# Antibody Fv variants against the sulfurtransferase TusA

Target, TusA from Alphaproteobacteria (residues cited without a prefix): MSETADIYDLRGLNCPLPVLKAKRRLADMAVGSQLWLETTDPLAVIDIPAFCQDAGHRLVETKAVEGGHRFLIERAG

Starting Fv (heavy chain H: and light chain L:, each numbered sequentially): VH: DVQLKQSGSSLVQPSQSLSVTCTVSGFSLTSNPIHWVRQSPGKGLEWLGVIDNQGETYYNAAFISRLSITKDNSKSQVFFKMNSLQARDTAIYYCARILLYSPDEPYLDYWGQGTSVTVSS VL: DIQVTQTPSSLSASLGGKVTITCKTSQDIKKYVAWYQHKPGKGPRLLIHYASTLLPGIPSRFSGSGSGRDYSFSISNLEPEDIATYYCLQHRDLLTFGGGTKLEIK

Here is the predicted structure of the unmutated complex.
């Protein structure tokens, strides 16, 4: 399930780009499919959960990684 | 040394197009988005759009129908094109690397020297 | 998109004085506001990000505050070098500059 989800590399990008790019990518995905976001923006730990709540996506997992975080998101639900 | 160098100033007739080339050095376009901003006498600074590290673009809604930003990573060049210019488009146009916050670099913006564009009748 | 209303459009103040500039937004921007100084012949200079955090090297007489839809920027102990136009920038959703505030020192 989560281990085979694609990784969307958003490292080096700062607000608002990580959310804008995640929003565009998730809008093109099937409902129920999952995506990893890899980020370095320190504000992503605030922005990505807020985006998921606002858009109705499920934030499945957050991992700390070197230099940032990964977020596993399930499209709409 | 981070630099953004822009192609020179233009006199443009109404309804014609503007093209500006921004050539960067000291950093890679594959790791850094490039923003475009203009400064006009009537409206001050206006954000126009951005091309991100992967080549995706996001535009100000007021300009989206006539604006195109592209790049060539191997030449370290970003290309700005705006169609259907009118007198109100007279401005100084800037390309910029805007960081706002980054854990890997100091909080520094880097701006091109500006390209002065005059739209005459 | 997010509308930004910056007031006042111009200010005149004395050396050593204090000025305050405000930006109001059409939506909650969750402190994603930056403040720029712009002088003729130079590119804009970032002073403050995330509503209140000064960039390294920016004097503490510059300050910012606010939340939600209402944000303020102040300069205390005004110096001649502070003559410039100041802009807020929201970057919660795309980027939008305020209309600017031209500061003069009498």
């Amino acid at each position: 399930m989560s281990e085979t989800a694609d990784i969307y590399d958003l490292r080096g990008l700062n607000c608002p780009l990580p959310v804008l790019k995640a929003k565009r990518r998730l809008a093109d995905m099937a409902v129920g499919s999952q995506l990893w976001l890899e980020t370095t923006d320190p504000l992503a730990v605030i922005d990505i959960p807020a985006f998921c709540q606002d858009a109705g996506h499920r934030l499945v997992e957050t991992k700390a990684v070197e230099g940032g975080h990964r977020f596993l998101i399930e499209r709409a639900g | 040394d981070v630099q953004l160098k822009q192609s020179g100033s233009s006199l443009v007739q109404p309804s014609q197009s503007l093209s500006v080339t921004c050539t960067v050095s000291g950093f890679s376009l594959t790791s850094n988005p490039i923003h475009w901003v203009r400064q006009s006498p009537g409206k001050g600074l206006e954000w126009l759009g951005v091309i991100d590290n992967q080549g995706e673009t996001y535009y100000n809604a007021a300009f989206i129908s006539r604006l195109s930003i592209t790049k060539d990573n191997s030449k370290s060049q970003v290309f700005f094109k705006m169609n259907s210019l009118q007198a109100r488009d007279t401005a100084i146009y800037y390309c910029a690397r805007i960081l706002l916050y980054s854990p890997d670099e100091p909080y520094l913006d880097y701006w091109g020297q500006g390209t002065s564009v005059t739209v005459s009748s | 998109d997010i509308q930004v209303t910056q007031t006042p459009s111009s200010l005149s103040a004395s050396l050593g004085g204090k000025v305050t500039i405000t930006c109001k937004t059409s939506q909650d921007i969750k402190k994603y506001v930056a403040w720029y100084q712009h002088k003729p012949g130079k590119g804009p200079r970032l002073l403050i990000h995330y509503a209140s955090t000064l960039l390294p090297g920016i004097p503490s007489r510059f300050s910012g505050s606010g939340s939600g839809r209402d944000y303020s920027f102040s300069i205390s102990n005004l110096e001649p070098e502070d003559i410039a136009t100041y802009y807020c920038l929201q970057h919660r959703d795309l980027l939008t500059f305020g209309g600017g505030t031209k500061l003069e020192i009498k």

All structures, and every verdict on whether a mutation strengthened, weakened or preserved binding, were computed rather than measured.

## CDR-H1, CDR-H2 and CDR-L3 at the Leu17–Arg24 helix

For the starting Fv, which served as the first template, H:T57P was predicted to hinder binding severely. The backbone of H:Thr57, in CDR-H2, had made a hydrogen bond to Arg24. Proline lacks an amide hydrogen and restricts the backbone, so it may have distorted the loop, but the variant could not be placed reliably on the target.

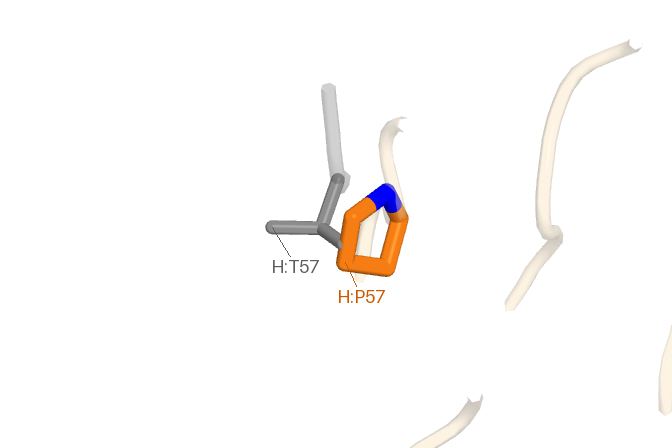
H:T57P, with the old side chain in gray and the new in orange; target residues, blue in these close-ups, are too distant to appear here. These views use one predicted model apiece and draw its polar contacts as dashes; the text follows the consensus of the predictions, so the two can differ.

After L:L94Q, the predicted affinity was lower. L:Leu94 in CDR-L3 had rested against Leu20, whereas glutamine only grazed Pro16 and Leu20. A polar amide was probably a poor substitute for leucine on this nonpolar patch, and the template stayed unchanged.

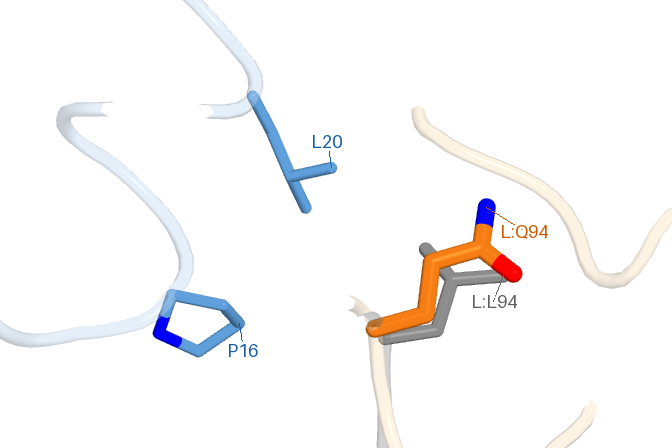
L:L94Q beside target residues Pro16 and Leu20.

Modelled binding with H:Y58F improved. Phenylalanine lay against Leu17, Leu20, Lys21 and Arg24 just as tyrosine had, and nearby H:Glu56 gained packing and a salt bridge with Arg24. The ring seemed to be what this site needed, and dropping the hydroxyl may have let the neighboring side chains settle better. This variant became the template.

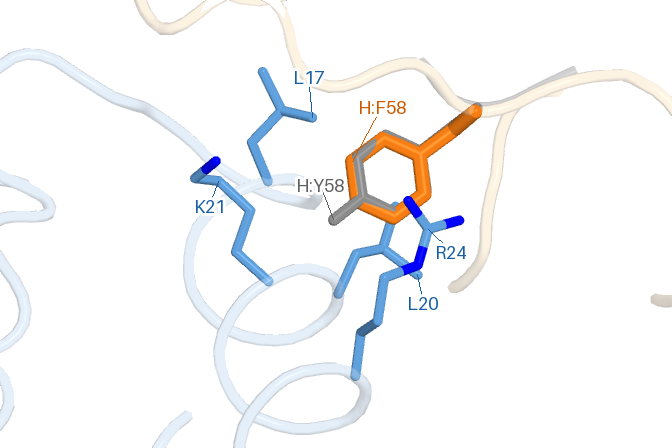
H:Y58F with target residues Leu17, Leu20, Lys21 and Arg24.

Computed against that template, H:P33Q/H:E56Y was strongly negative for binding. H:Pro33 in CDR-H1 had covered Leu13 and Leu17, while H:Glu56 had formed salt bridges with Lys21 and Arg24 and a hydrogen bond to Tyr8. No dependable model of the complex emerged. Either the polar replacement beside the leucines or the loss of the acid could have been responsible.

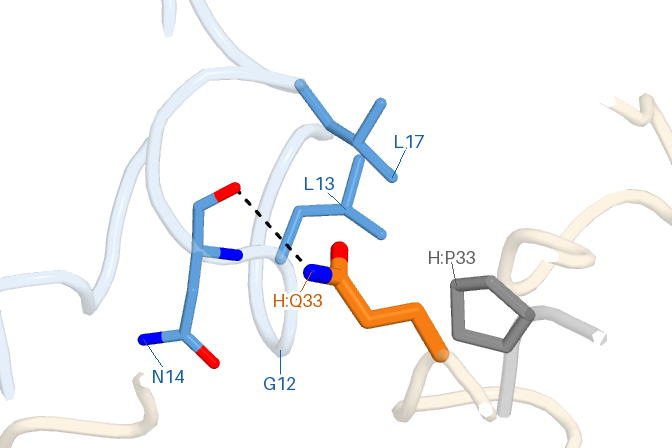
H:P33Q near target residues Gly12, Leu13, Asn14 and Leu17.

## CDR-L1 and the surroundings of Cys15 and Lys21

Swapped into the template, L:Y32M boosted predicted binding. L:Tyr32 in CDR-L1 had touched Cys15, Leu43 and Asp47 and hydrogen-bonded to Asp47. Methionine gave up that bond and the Leu43 contact but reached Ile46, suggesting that nonpolar fit mattered more here than a polar link.

Elsewhere, L:Arg92 switched its salt bridge from Asp47 to Asp54. The hydrogen bonds from H:Gln54 to the Asp9 backbone and from H:Glu56 to Tyr8 disappeared. L:Y32M was carried forward alongside H:Y58F.

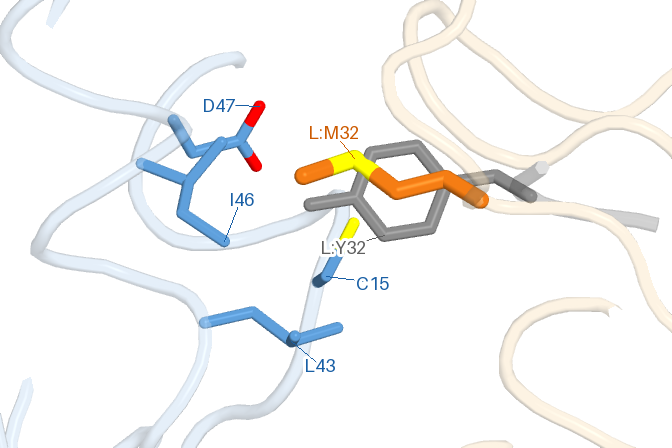
L:Y32M among target residues Cys15, Leu43, Ile46 and Asp47.

For this binder, H:D52Y was expected to hinder binding greatly. H:Asp52 in CDR-H2 had sat against Lys21 and formed a salt bridge with it. The variant's position on the target was uncertain, but a bulky, uncharged ring would plausibly both crowd the site and deprive the lysine of a close partner.

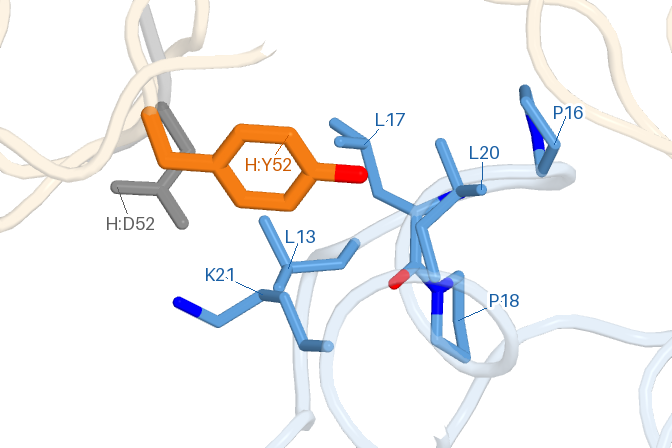
H:D52Y, overlaid on the earlier design's pose, near target residues Leu17, Leu20 and Lys21.

After L:K30R, the computed affinity was lower. L:Lys30 in CDR-L1 had only brushed Ile46 and Ala50, whereas arginine leaned on Ala50 and formed a salt bridge with Asp54. H:Glu56 also regained its bond to Tyr8, but L:Met32 lost Ile46. That nonpolar contact may have been worth more than the added polar ones, and the lysine was kept.

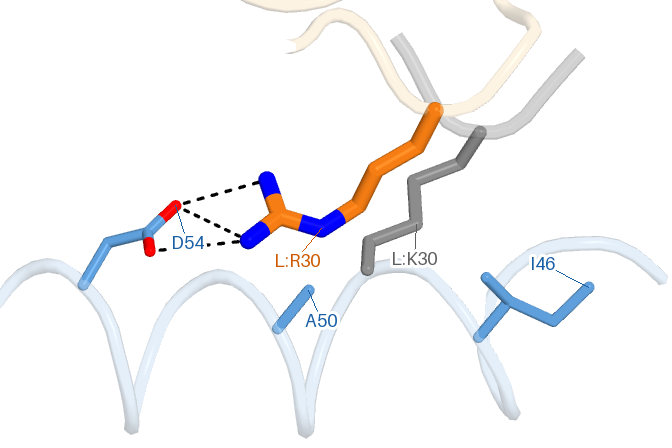
L:K30R with target residues Ile46, Ala50 and Asp54.

Predicted binding with H:L99K/L:H91R worsened sharply. Position H:99 in CDR-H3 scarcely reached Asn14 as either leucine or lysine. In CDR-L3, arginine kept the Cys15 contact of L:His91 and added Leu43. H:Asp52 gained Leu17, while L:Met32 came away from Cys15. Placing positive charge near a largely nonpolar surface may have been costly, although the two mutations were not separated.

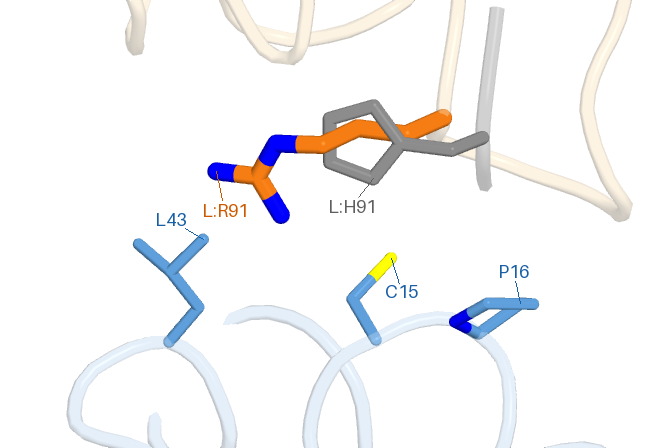
L:H91R next to target residues Cys15, Pro16 and Leu43.

Computed against the template, H:F58D/L:H91Y was heavily negative for binding. The variant replaced both the ring spanning Leu17, Leu20, Lys21 and Arg24 and the histidine against Cys15, and it yielded no trustworthy binding geometry. A short, charged aspartate seemed ill suited to covering the leucines, but this pair alone could not show which mutation was at fault.

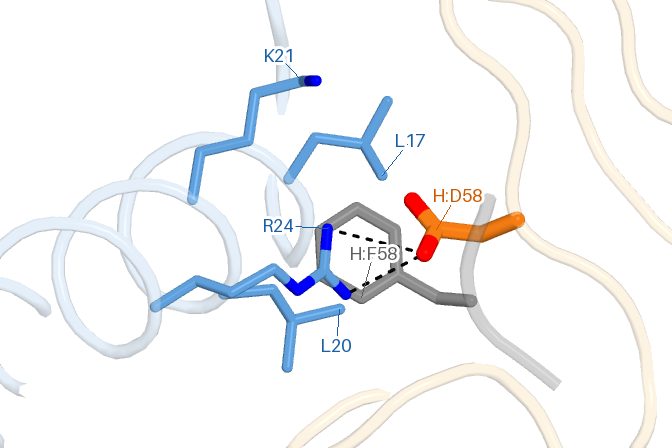
H:F58D facing target residues Leu17, Leu20, Lys21 and Arg24.

## CDR-H2, CDR-H3 and the light-chain contacts near Leu43

Introduced into the template, H:E56D/H:L100V boosted modelled binding. The shorter acid at H:56 kept the salt bridge with Lys21 but no longer engaged Arg24. In CDR-H3, H:Leu100 had a marginal contact with Cys15, and valine had an equally marginal one with Asn14.

Around them, H:Val50 gained Leu17, H:Tyr107 gained packing and a hydrogen bond with Asp41, and H:Pro103 left Pro42. The benefit may have come from this wider resettling, and neither mutation could be credited individually. Both entered the template.

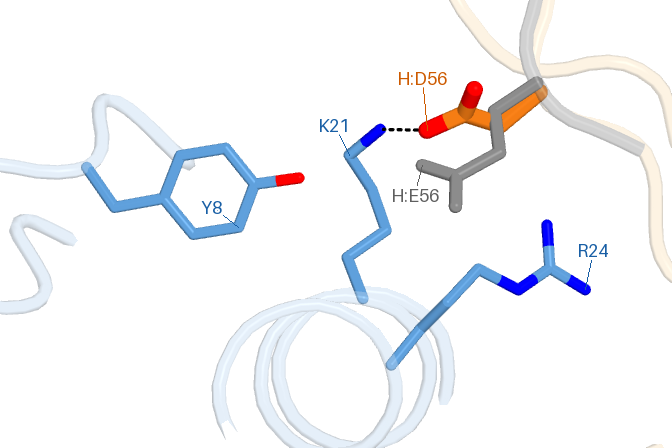
H:E56D with target residues Tyr8, Lys21 and Arg24.

For this binder, L:H91Y was predicted to be about binding-neutral. Histidine had contacted Cys15 and hydrogen-bonded to its backbone. Tyrosine lost the bond but touched both Cys15 and Leu43, and L:Arg92 gained a salt bridge with Asp47, so the changes apparently balanced. Histidine was retained. This tolerance pointed to H:F58D as the likelier cause of the loss with H:F58D/L:H91Y, although the template had since changed.

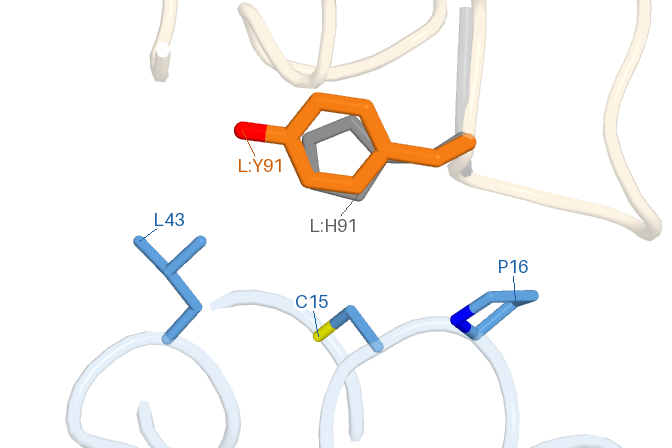
L:H91Y beside target residues Cys15, Pro16 and Leu43.

After L:M32F, the expected affinity was about the same. Phenylalanine kept methionine's contacts with Cys15, Ile46 and Asp47 and added Leu43, while L:Lys30 lost a contact with Ile46. The site seemed to accept either a flexible or an aromatic side chain if it was large and nonpolar. Methionine stayed in the template.

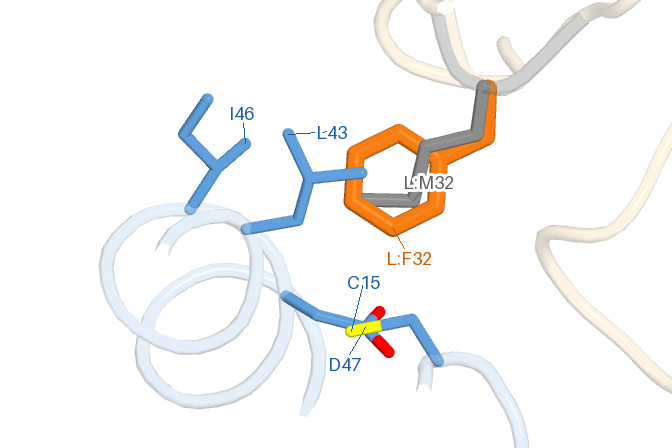
L:M32F among target residues Cys15, Leu43, Ile46 and Asp47.

Computed binding with H:F58L worsened. Where phenylalanine had stretched across Leu17, Leu20, Lys21 and Arg24, leucine reached only Leu20. The backbone bond from H:Thr57 to Arg24 was also lost, as was the contact between L:Leu94 and Leu20. Hydrophobicity alone appeared insufficient, and the broad ring probably helped to position its neighbors too.

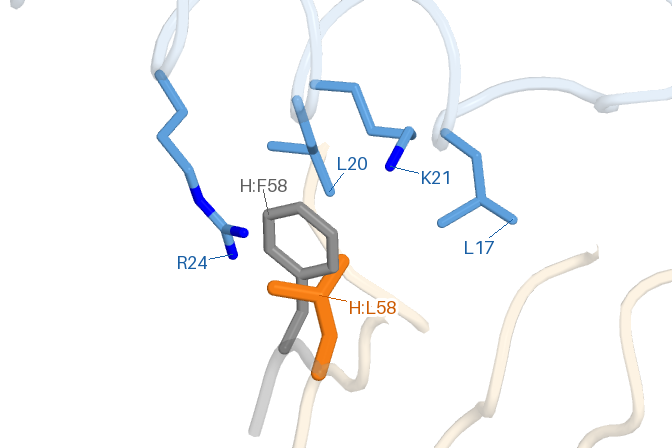
H:F58L against target residues Leu17, Leu20, Lys21 and Arg24.

## The Lys21–Arg24 face, Asn14 and the Pro42–Asp47 stretch

Computed against the template, H:D56K was strongly negative for binding. The salt bridge from H:Asp56 to Lys21 vanished, and the new lysine made only glancing contact with Lys21 and Arg24. H:Asn53 gained Leu13 and H:Leu99 gained a backbone hydrogen bond to Asn14, but these did not compensate. Repulsion from the basic target residues, added to the lost ion pair, was the likely explanation.

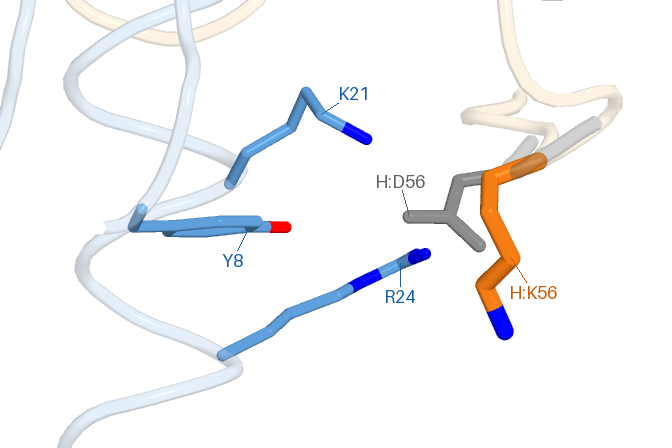
H:D56K near target residues Tyr8, Lys21 and Arg24.

Swapped into the template, H:Y101K did not appreciably alter predicted binding. Like the tyrosine, lysine at this CDR-H3 position lay against Pro42, presumably through its aliphatic stem. Its backbone gained a hydrogen bond to Asn14, while H:Tyr107 lost its packing against Asp41. A ring did not seem essential here, and the mutation was not carried forward.

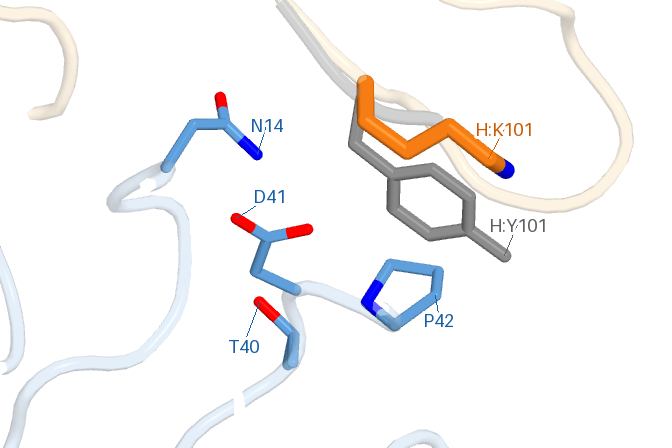
H:Y101K with target residues Asn14, Thr40, Asp41 and Pro42.

For this binder, H:Q54E was roughly binding-neutral in the prediction. The hydrogen bond from H:Gln54 to Lys21 became a salt bridge. Because H:Asp52 and H:Asp56 already paired with that lysine, a further acid may have had little to add. Glutamine was kept.

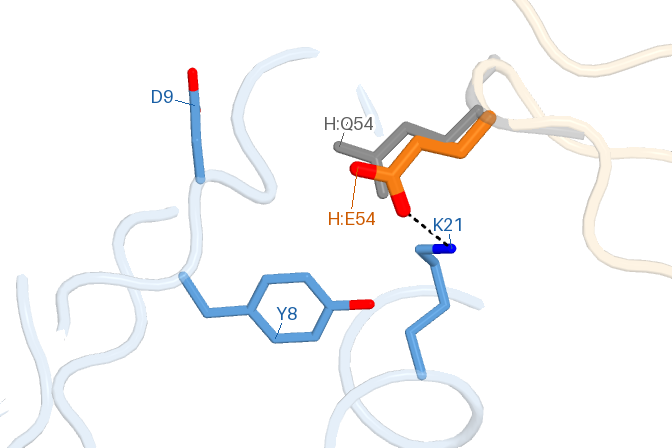
H:Q54E near target residues Tyr8, Asp9 and Lys21.

After H:F58L/L:M32N, the modelled affinity was much lower. Leucine again touched only Leu20. Asparagine kept Cys15 and hydrogen-bonded to Asp47 but gave up methionine's packing against Ile46 and Asp47. L:Lys30 also lost Ile46, L:Leu94 lost Leu20, and L:His91 lost its bond to the Cys15 backbone. The drop exceeded that of H:F58L alone, suggesting that a small polar residue at L:32 added to the damage, at least in this combination.

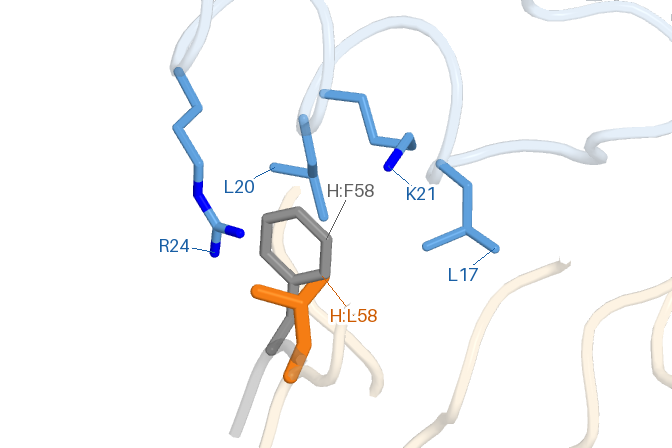
H:F58L, from the variant also carrying L:M32N, with target residues Leu17, Leu20, Lys21 and Arg24.

## What TusA wants from a binder

The best design carried H:E56D/H:Y58F/H:L100V/L:Y32M. It had a confidently modelled interface and was predicted to bind far better than the starting Fv.

Its sequence: VH: DVQLKQSGSSLVQPSQSLSVTCTVSGFSLTSNPIHWVRQSPGKGLEWLGVIDNQGDTFYNAAFISRLSITKDNSKSQVFFKMNSLQARDTAIYYCARILVYSPDEPYLDYWGQGTSVTVSS VL: DIQVTQTPSSLSASLGGKVTITCKTSQDIKKMVAWYQHKPGKGPRLLIHYASTLLPGIPSRFSGSGSGRDYSFSISNLEPEDIATYYCLQHRDLLTFGGGTKLEIK

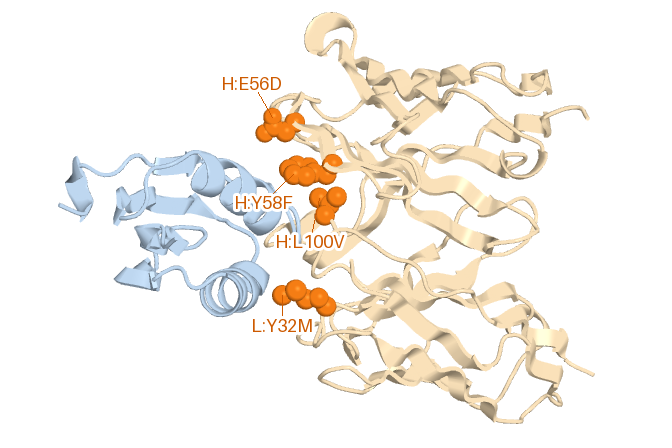
The whole final complex, with TusA in pale blue, the Fv in pale orange and the side chains that differ from the start as orange spheres.

On the Leu17–Arg24 helix, the predictions favored a broad aromatic ring at H:58, with phenylalanine ahead of both tyrosine and leucine. They also favored leucine over glutamine at L:94, against Leu20. H:Pro33, H:Val50 and L:Leu95 completed the nonpolar cover of Leu13, Leu17 and Pro16. Lys21 was best served by acids at H:52 and H:56, while H:54 accepted an amide or an acid.

Around Cys15, Ile46 and Asp47, the predictions favored a large nonpolar residue at L:32, either methionine or phenylalanine, over one that hydrogen-bonded to Asp47. L:91 tolerated histidine or tyrosine, and H:101 tolerated tyrosine or lysine against Pro42.

The predictions argued against proline at H:57, a bulky neutral ring at H:52, positive charge at H:56 and smaller side chains at H:58. Added salt bridges brought no predicted gain at L:30 or H:54. Overall, the models favored keeping the nonpolar surfaces covered and the existing acids paired with Lys21.